# Designing a minibinder against an AMP-binding protein

The target is an AMP-binding protein from Enterobacterales, possibly a single domain of it.

Target sequence: AQLVMAPPDAHRDPEALQQLFARYKVTTTHFVPSMLAAFVAALDHPAAIACCASLRNVFCSGAALPTDLSRSWETLTRVPLHNL

Starting binder: DPVFPPPILSADDDELFIFKAGGDVALVAPRTPDDFERRARRVARALERALNDRYPDEDFEATVVRDGDVIIIRLPIRRQ

Predicted starting complex, target first:
């Protein structure tokens, strides 16, 4: 098992996260809802969505998760989103 | 099959560590710009302790490896 620690500020850079997901075949990650919203907004073309292909489980916590955001995530990626 | 529990919460308030043993690769993007390498070592020691407490017949040794601008924590079994 591995834990990849991204550099500071990567959490608010969706394109950097896309590259890291693809580079390390990330299976599991976590967002707060505001960062998830920014990340979903950046899934606006097929290559961006393809960077999520290795994800198996994504977790969200720290604030209320809007239902529309949750549905958008699952529609685009088909990856289970777990609200903690 | 060791399965880590729901997230190992960081005491530093901005991070959740979700970790599952086996072939999983978890990514954490810390929000704090503190000493990134020092934080990574602290996390590695905490994971090593938690795994060895949960699986006392194993001997996990966390290793910290820099790969460009990220830090990778690996959890191999050191010796039986």
């Amino acid at each position: 098992a591995q834990l990849v620690m991204a550099p500071p500020d990567a959490h608010r850079d969706p394109e950097a996260l896309q590259q890291l997901f693809a580079r390390y075949k990330v299976t599991t990650t976590h967002f707060v809802p505001s960062m998830l919203a920014a990340f979903v907004a950046a899934l606006d073309h097929p290559a961006a969505i393809a960077c999520c292909a290795s994800l198996r489980n994504v977790f969200c916590s720290g604030a209320a998760l809007p239902t529309d955001l949750s549905r958008s995530w699952e529609t685009l990626t088909r990856v289970p989103l777990h609200n903690l | 099959d060791p399965v880590f529990p729901p997230p190992i919460l960081s005491a530093d308030d901005d991070e959740l560590f979700i970790f599952k043993a086996g072939g999983d690769v978890a990514l954490v993007a810390p929000r704090t710009p503190d000493d990134f390498e020092r934080r990574a070592r602290r996390v590695a020691r905490a994971l090593e302790r938690a795994l060895n407490d949960r699986y006392p017949d194993e001997d996990f040794e966390a290793t910290v490896v820099r790969d460009g601008d990220v830090i990778i924590i690996r959890l191999p079994i050191r010796r039986q």

All structures and binding effects here are model predictions, so experiments could tell a different story.

## 1. F36L

In the binder's helix, Phe36 rests against target Met5, Ala6 and Pro7. What happens with a smaller leucine?

The variant comes out ahead of the starting design in the prediction and becomes the reference, the design on which further swaps are made. Leu36 keeps only the Met5 contact, suggesting that fit matters more here than coverage.

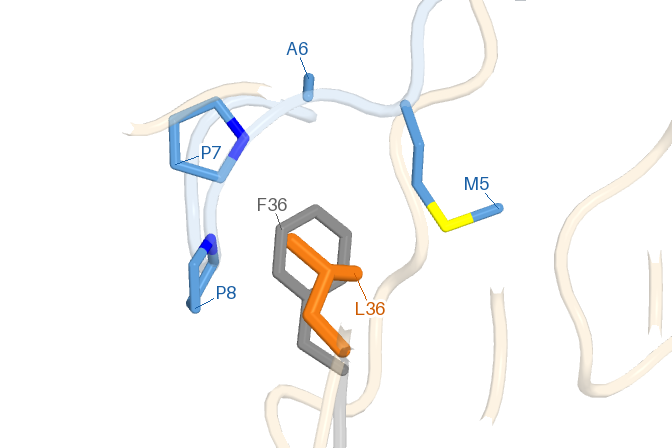
F36L beside target Met5, Ala6, Pro7 and Pro8, with the old side chain gray, the new one orange and target residues blue. In every panel, a dashed line is a polar contact in that particular model; the text follows the consensus of the predictions, so the two can differ.

## 2. F19I/A29K

Binder Phe19 touches target Ala1 and Leu3, while binder Ala29 meets target His11. How do isoleucine and lysine compare?

The calculation disfavors the pair, so the reference stays. Ile19 loses Ala1. Lys29 adds target Leu17 and Phe31 and a hydrogen bond to the target's His30 backbone, but binder Leu36 leaves target Met5. Lost packing may outweigh the gains, though neither swap can be blamed alone.

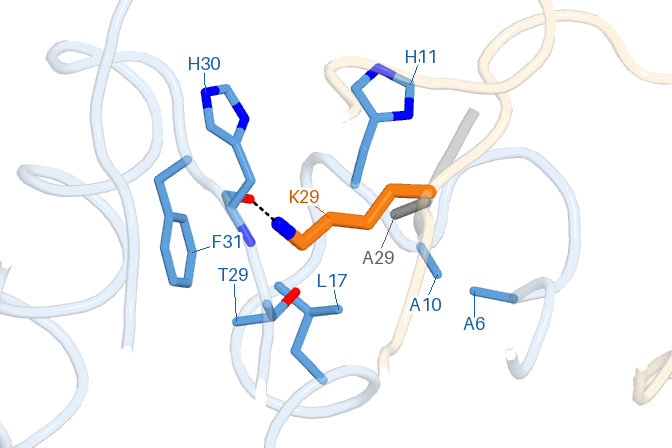
A29K with target residues including His11, Leu17, His30 and Phe31.

## 3. I71R/R74K

On the binder's last strand, Ile71 pairs its backbone with target Met5, and Arg74 grazes target Ala1 and Gln2. What do arginine at 71 and lysine at 74 do?

Together they are favored by the calculation and join the reference. Both positions keep the same contacts, which leaves the gain unexplained.

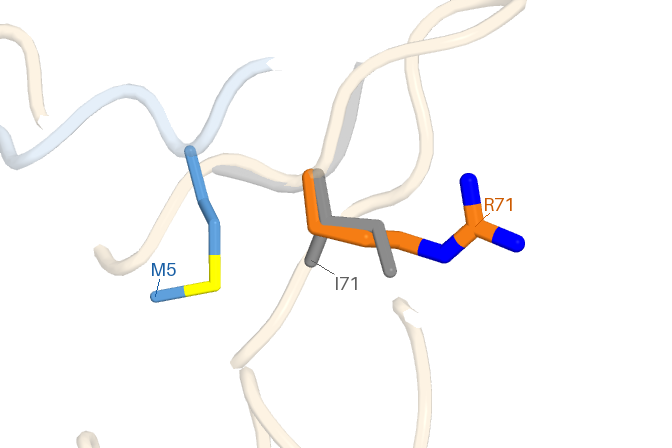
I71R next to target Met5.

## 4. P6E/E58F

Binder loop residues Pro6 and Glu58 have no lasting contact with the target. How does the design respond to glutamate and phenylalanine there?

It comes out ahead in the prediction, and both swaps are kept. Neither new residue settles against the target, so the contacts offer no reason.

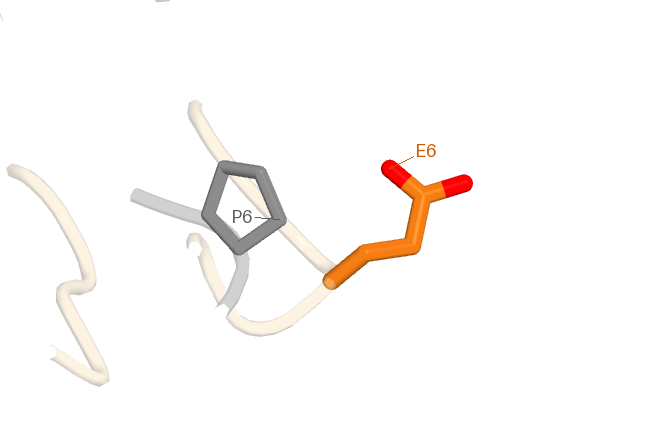
P6E, with the old binder overlaid on the new pose and no target residue near enough to draw.

## 5. V28L

Val28, on the binder's third strand, touches target Leu3 and forms backbone hydrogen bonds with target Val4 and Ala6. Does one more carbon matter?

The prediction is about level, and the reference keeps valine. Leu28 has the same partners, so its extra length seems to add little. Elsewhere, binder contacts with target His30 and Arg56 drop away.

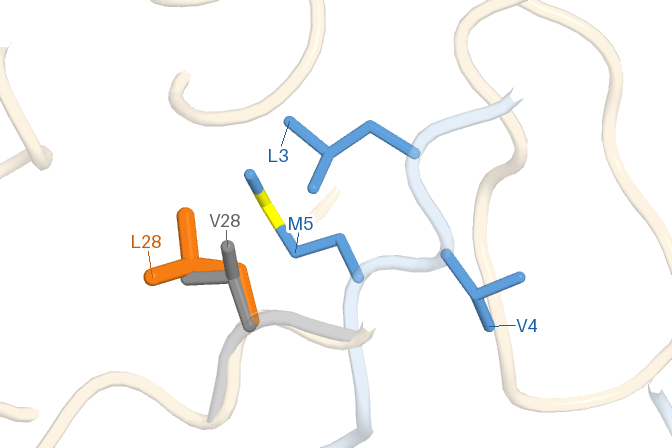
V28L alongside target Leu3, Val4 and Met5.

## 6. L16F/A21P/A50I

Binder Leu16 lies against target His30, binder Ala21 skims target Ala1, and Ala50 in the binder's helix has no steady target partner. What follows from replacing all three?

The calculation favors this variant, making it the reference. Phe16 spans target His30 and Leu84, Pro21 forms a backbone hydrogen bond with Ala1, and Ile50 stays out of contact. The broader ring or a stiffer loop could help, but their effects are not separated.

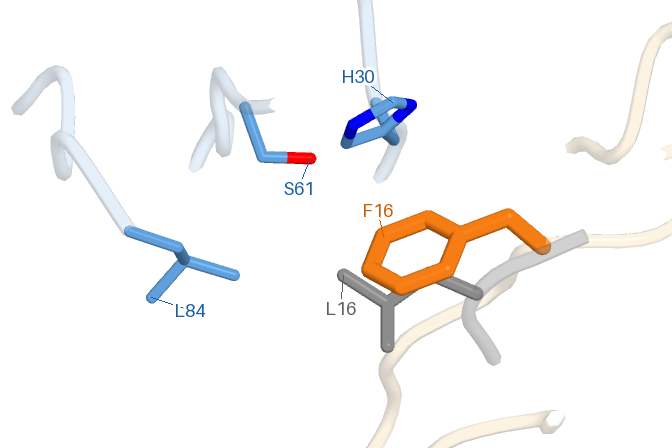
L16F near target His30, Ser61 and Leu84.

## 7. F17V

Phe17, on the binder's second strand, leans on target Leu3. How does valine do in its place?

The two are roughly tied in the prediction, so Phe17 stays. Val17 still reaches Leu3, and binder Phe16 picks up target Ser61. A smaller hydrophobic side chain apparently suffices.

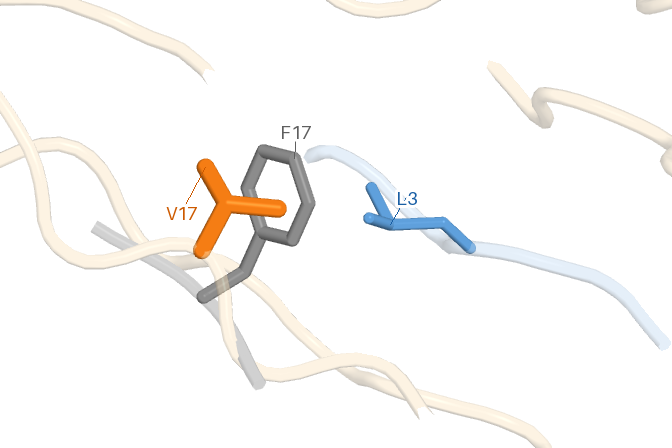
F17V beside target Leu3.

## 8. L47F

From the binder's helix, Leu47 only just reaches target Leu3. What does a larger phenylalanine bring?

This swap comes out behind in the prediction and is dropped. Phe47 does pack against Leu3, but binder Val25 loses target Lys25. The ring may crowd its neighbors and disturb the fit elsewhere.

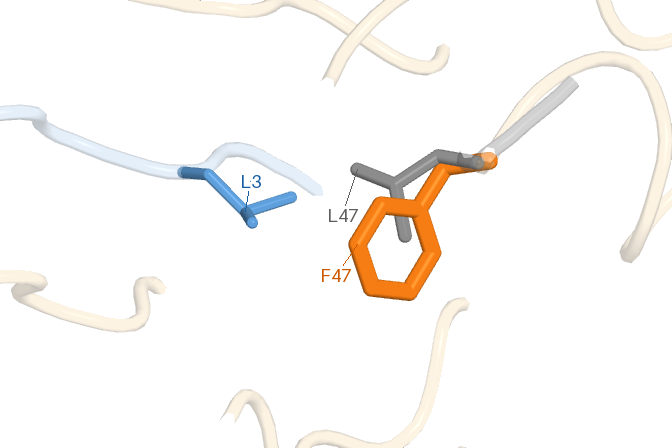
L47F beside target Leu3.

## 9. R39W

Binder Arg39, also helical, lies against target Met5. How does tryptophan fare there?

It is disfavored by the calculation, and arginine remains. Trp39 touches Met5, as binder Ile73 now does, but binder Pro30 and Leu36 lose it. A rigid indole may share this methionine less easily than a flexible arginine.

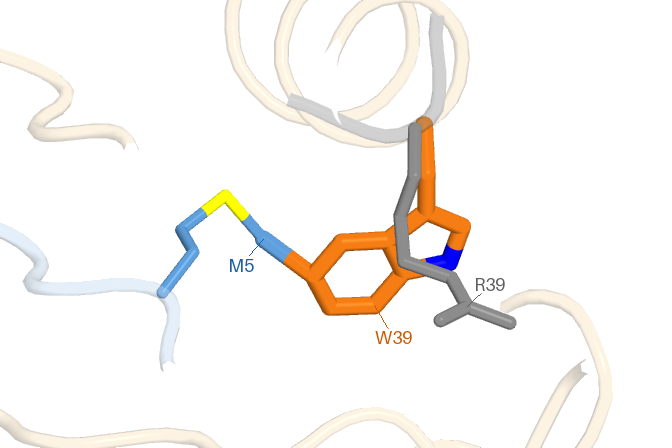
R39W next to target Met5.

## 10. L75S

Leu75, on the binder's last strand, makes a backbone hydrogen bond with target Ala1. What if it becomes a small, polar serine?

The variant falls far behind in the prediction and is discarded. The model cannot place it on the target with confidence. Leucine may support the fold that positions this strand, although no reliable contacts are available to check that.

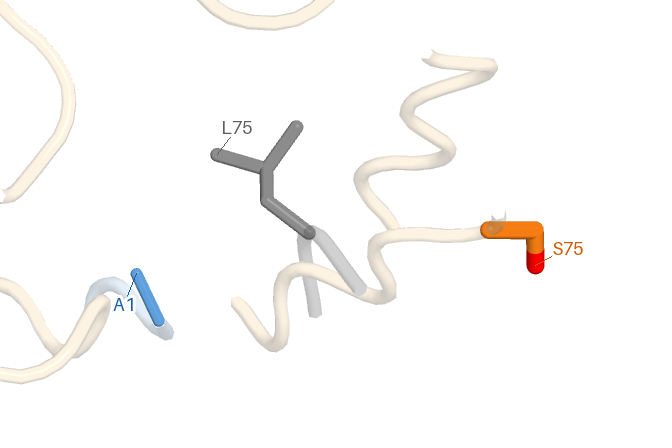
L75S overlaid on the earlier design's pose, near target Ala1.

## 11. K20I/V28A/L47F

Binder Lys20 and Leu47 brush target Ala1 and Leu3, respectively. Binder Val28 touches Leu3 and pairs with the backbone of target Val4 and Ala6. What do these three swaps do together?

The calculation strongly disfavors them, and none is kept. The binder shifts: Ile20 meets target His11, Leu17 and Met35, Phe47 contacts Leu3, and Ala28 loses its hold. Trimming position 28 may loosen an anchor, but L47F was already unfavorable alone.

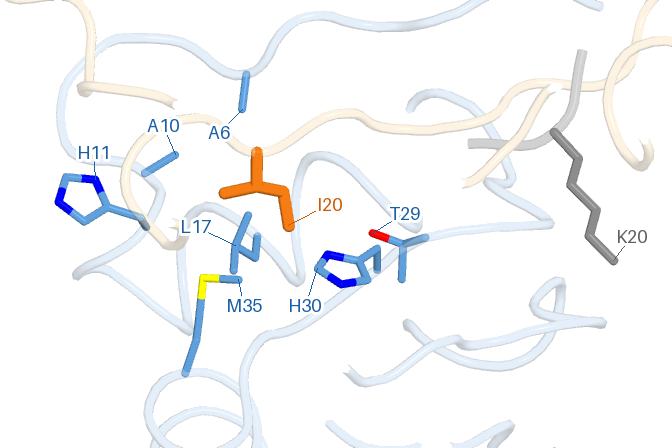
K20I, with the old binder overlaid on the new pose, near target residues including His11, Leu17 and Met35.

## 12. D69A/K74Y

Binder Asp69 lightly touches target Pro7 and Arg23, as binder Lys74 does target Ala1 and Gln2. What comes of exchanging both charges for neutral side chains?

The prediction puts this variant far behind, leaving the reference unchanged. Ala69 gains packing and a hydrogen bond with target Tyr24, while Tyr74 bonds to Ala1 and covers it and Gln2. However, binder Phe19, Asp24 and Leu27 each lose a contact, so the gains may come at the expense of neighboring strands.

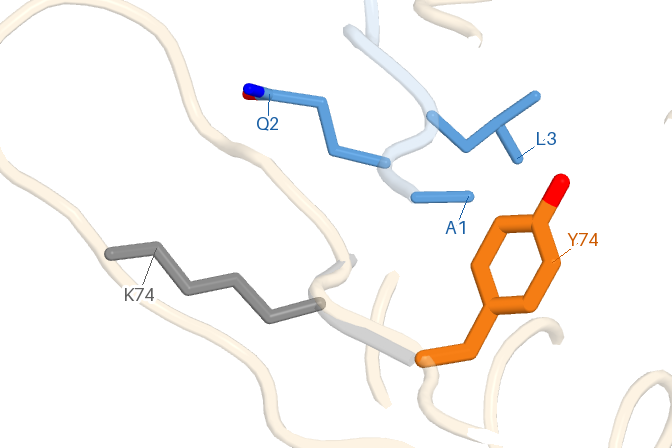
K74Y with target Ala1, Gln2 and Leu3.

## 13. A26K/P30A

Binder Ala26 pairs with the backbone of target Gln2 and Val4. Binder Pro30 touches target Met5 and hydrogen-bonds to target His11. How do lysine and alanine serve?

They come out behind in the prediction and are set aside. Lys26 adds target Leu3 and Thr28, while Ala30 trades proline's contacts for a backbone bond to target Ala6. Crowding by lysine or a looser loop could be responsible.

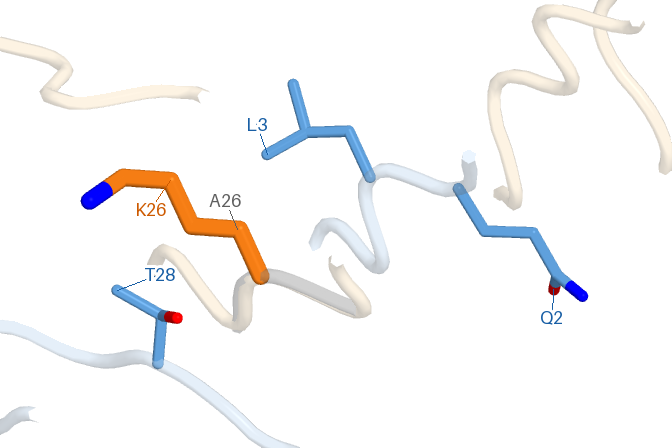
A26K among target Gln2, Leu3 and Thr28.

## 14. F19M/D34G

Binder Phe19 covers target Ala1 and Leu3, and binder Asp34 hardly reaches target Pro8. Do methionine and glycine change the picture?

The calculation shows no clear preference, so the reference stands. Met19 keeps both partners and adds target Gln2, while Gly34 remains peripheral. A long, flexible hydrophobic chain can plausibly stand in for the ring.

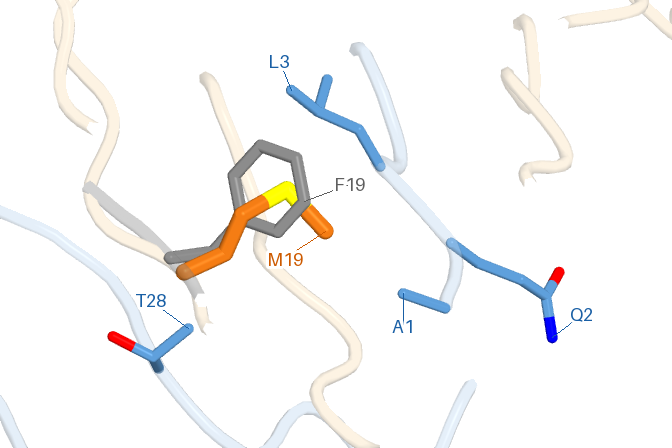
F19M with target Ala1, Gln2, Leu3 and Thr28.

## 15. L36W

In the current reference, binder Leu36 contacts target Met5 and Ala6. What does tryptophan do here?

The swap is disfavored by the calculation, and leucine stays. Trp36 sits against target Pro8 instead, and binder Pro30 and Val43 also lose Met5. With leucine preferred to both phenylalanine and tryptophan, this spot appears poorly suited to large rings.

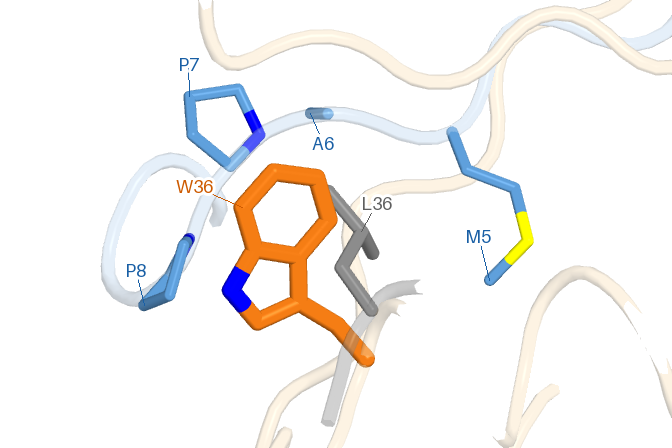
L36W beside target Met5, Ala6, Pro7 and Pro8.

## 16. V28F

Binder Val28 still touches target Leu3 and pairs with target Val4 and Ala6. How does an aromatic side chain compare?

Phenylalanine comes out ahead in the prediction and enters the reference. It preserves the backbone bonds and reaches both Leu3 and target Met5. Elsewhere, binder Pro7 and Leu9 gain target Phe59 and Leu84, though some other contacts disappear. Bridging Leu3 and Met5, which neither valine nor leucine does, is a likely advantage.

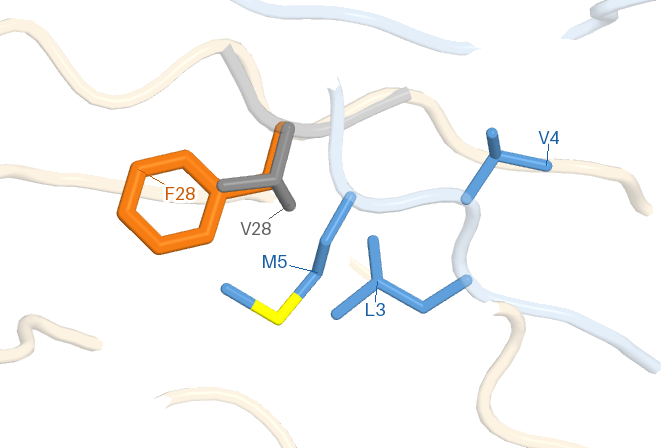
V28F alongside target Leu3, Val4 and Met5.

## 17. I18P/D24S/L27T

Binder Ile18 touches target Thr28 and Phe59. Binder Asp24 hydrogen-bonds to target Gln2 and Thr28 and forms a salt bridge with target Arg56. Binder Leu27 nestles among target Val4, Phe21 and Val26. What happens when all three change?

The variant is heavily disfavored by the calculation and is not kept. The pose moves: Pro18 retains only Phe59, Ser24 gains hydrogen bonds but loses the salt bridge, and Thr27 takes up the backbone partners previously held by position 28. The strand seems to slip, perhaps because it loses hydrophobic and charged anchors while proline distorts its neighbor.

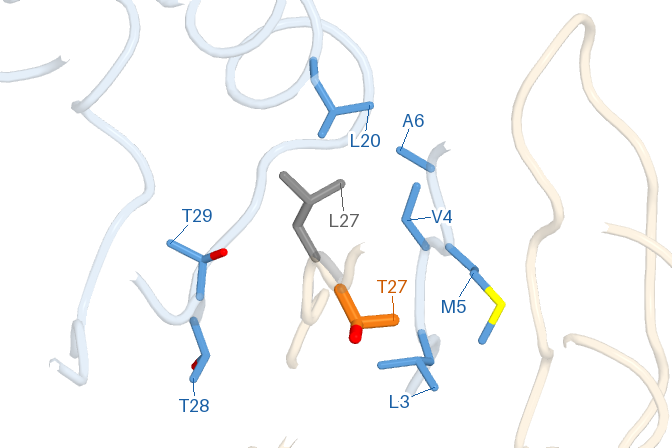
L27T with target residues including Leu3, Val4, Met5 and Ala6.

## The final design

Variant 16 is the overall best, far ahead of the start in the prediction. It carries P6E/L16F/A21P/V28F/F36L/A50I/E58F/I71R/R74K, and its interface is modelled with confidence.

Final binder: DPVFPEPILSADDDEFFIFKPGGDVALFAPRTPDDLERRARRVARALERILNDRYPDFDFEATVVRDGDVRIIKLPIRRQ

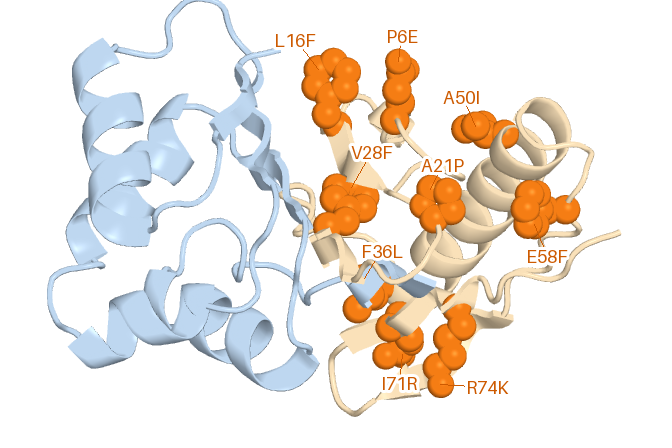
The final complex, with the target pale blue, the binder pale orange and side chains that differ from the start as orange spheres.

## What this target wants from a binder

The predictions favor backbone pairing supported by hydrophobic packing. Binder residues 24–28 and 71–75 pair with the target's first six residues, and binder Val25 and Leu27 also pair with the strand around target Thr28.

Around target Leu3 and Met5, the preferred binder has phenylalanine at 28, leucine at 36 and 47, and flexible arginine at 39. Position 17 tolerates valine, and 19 appears to accept methionine. The best design also keeps hydrophobic side chains at 16, 18, 27, 70, 72, 73 and 75, with its Asp24 and Asp67 facing target Arg56 and Arg23, although most of these are not tested singly.

The calculations argue against bulky rings at binder positions 36, 39 and 47, serine at 75, and combinations that strip anchors from the pairing strands. Several disfavored variants gain contacts, so each new contact is best weighed against what it displaces.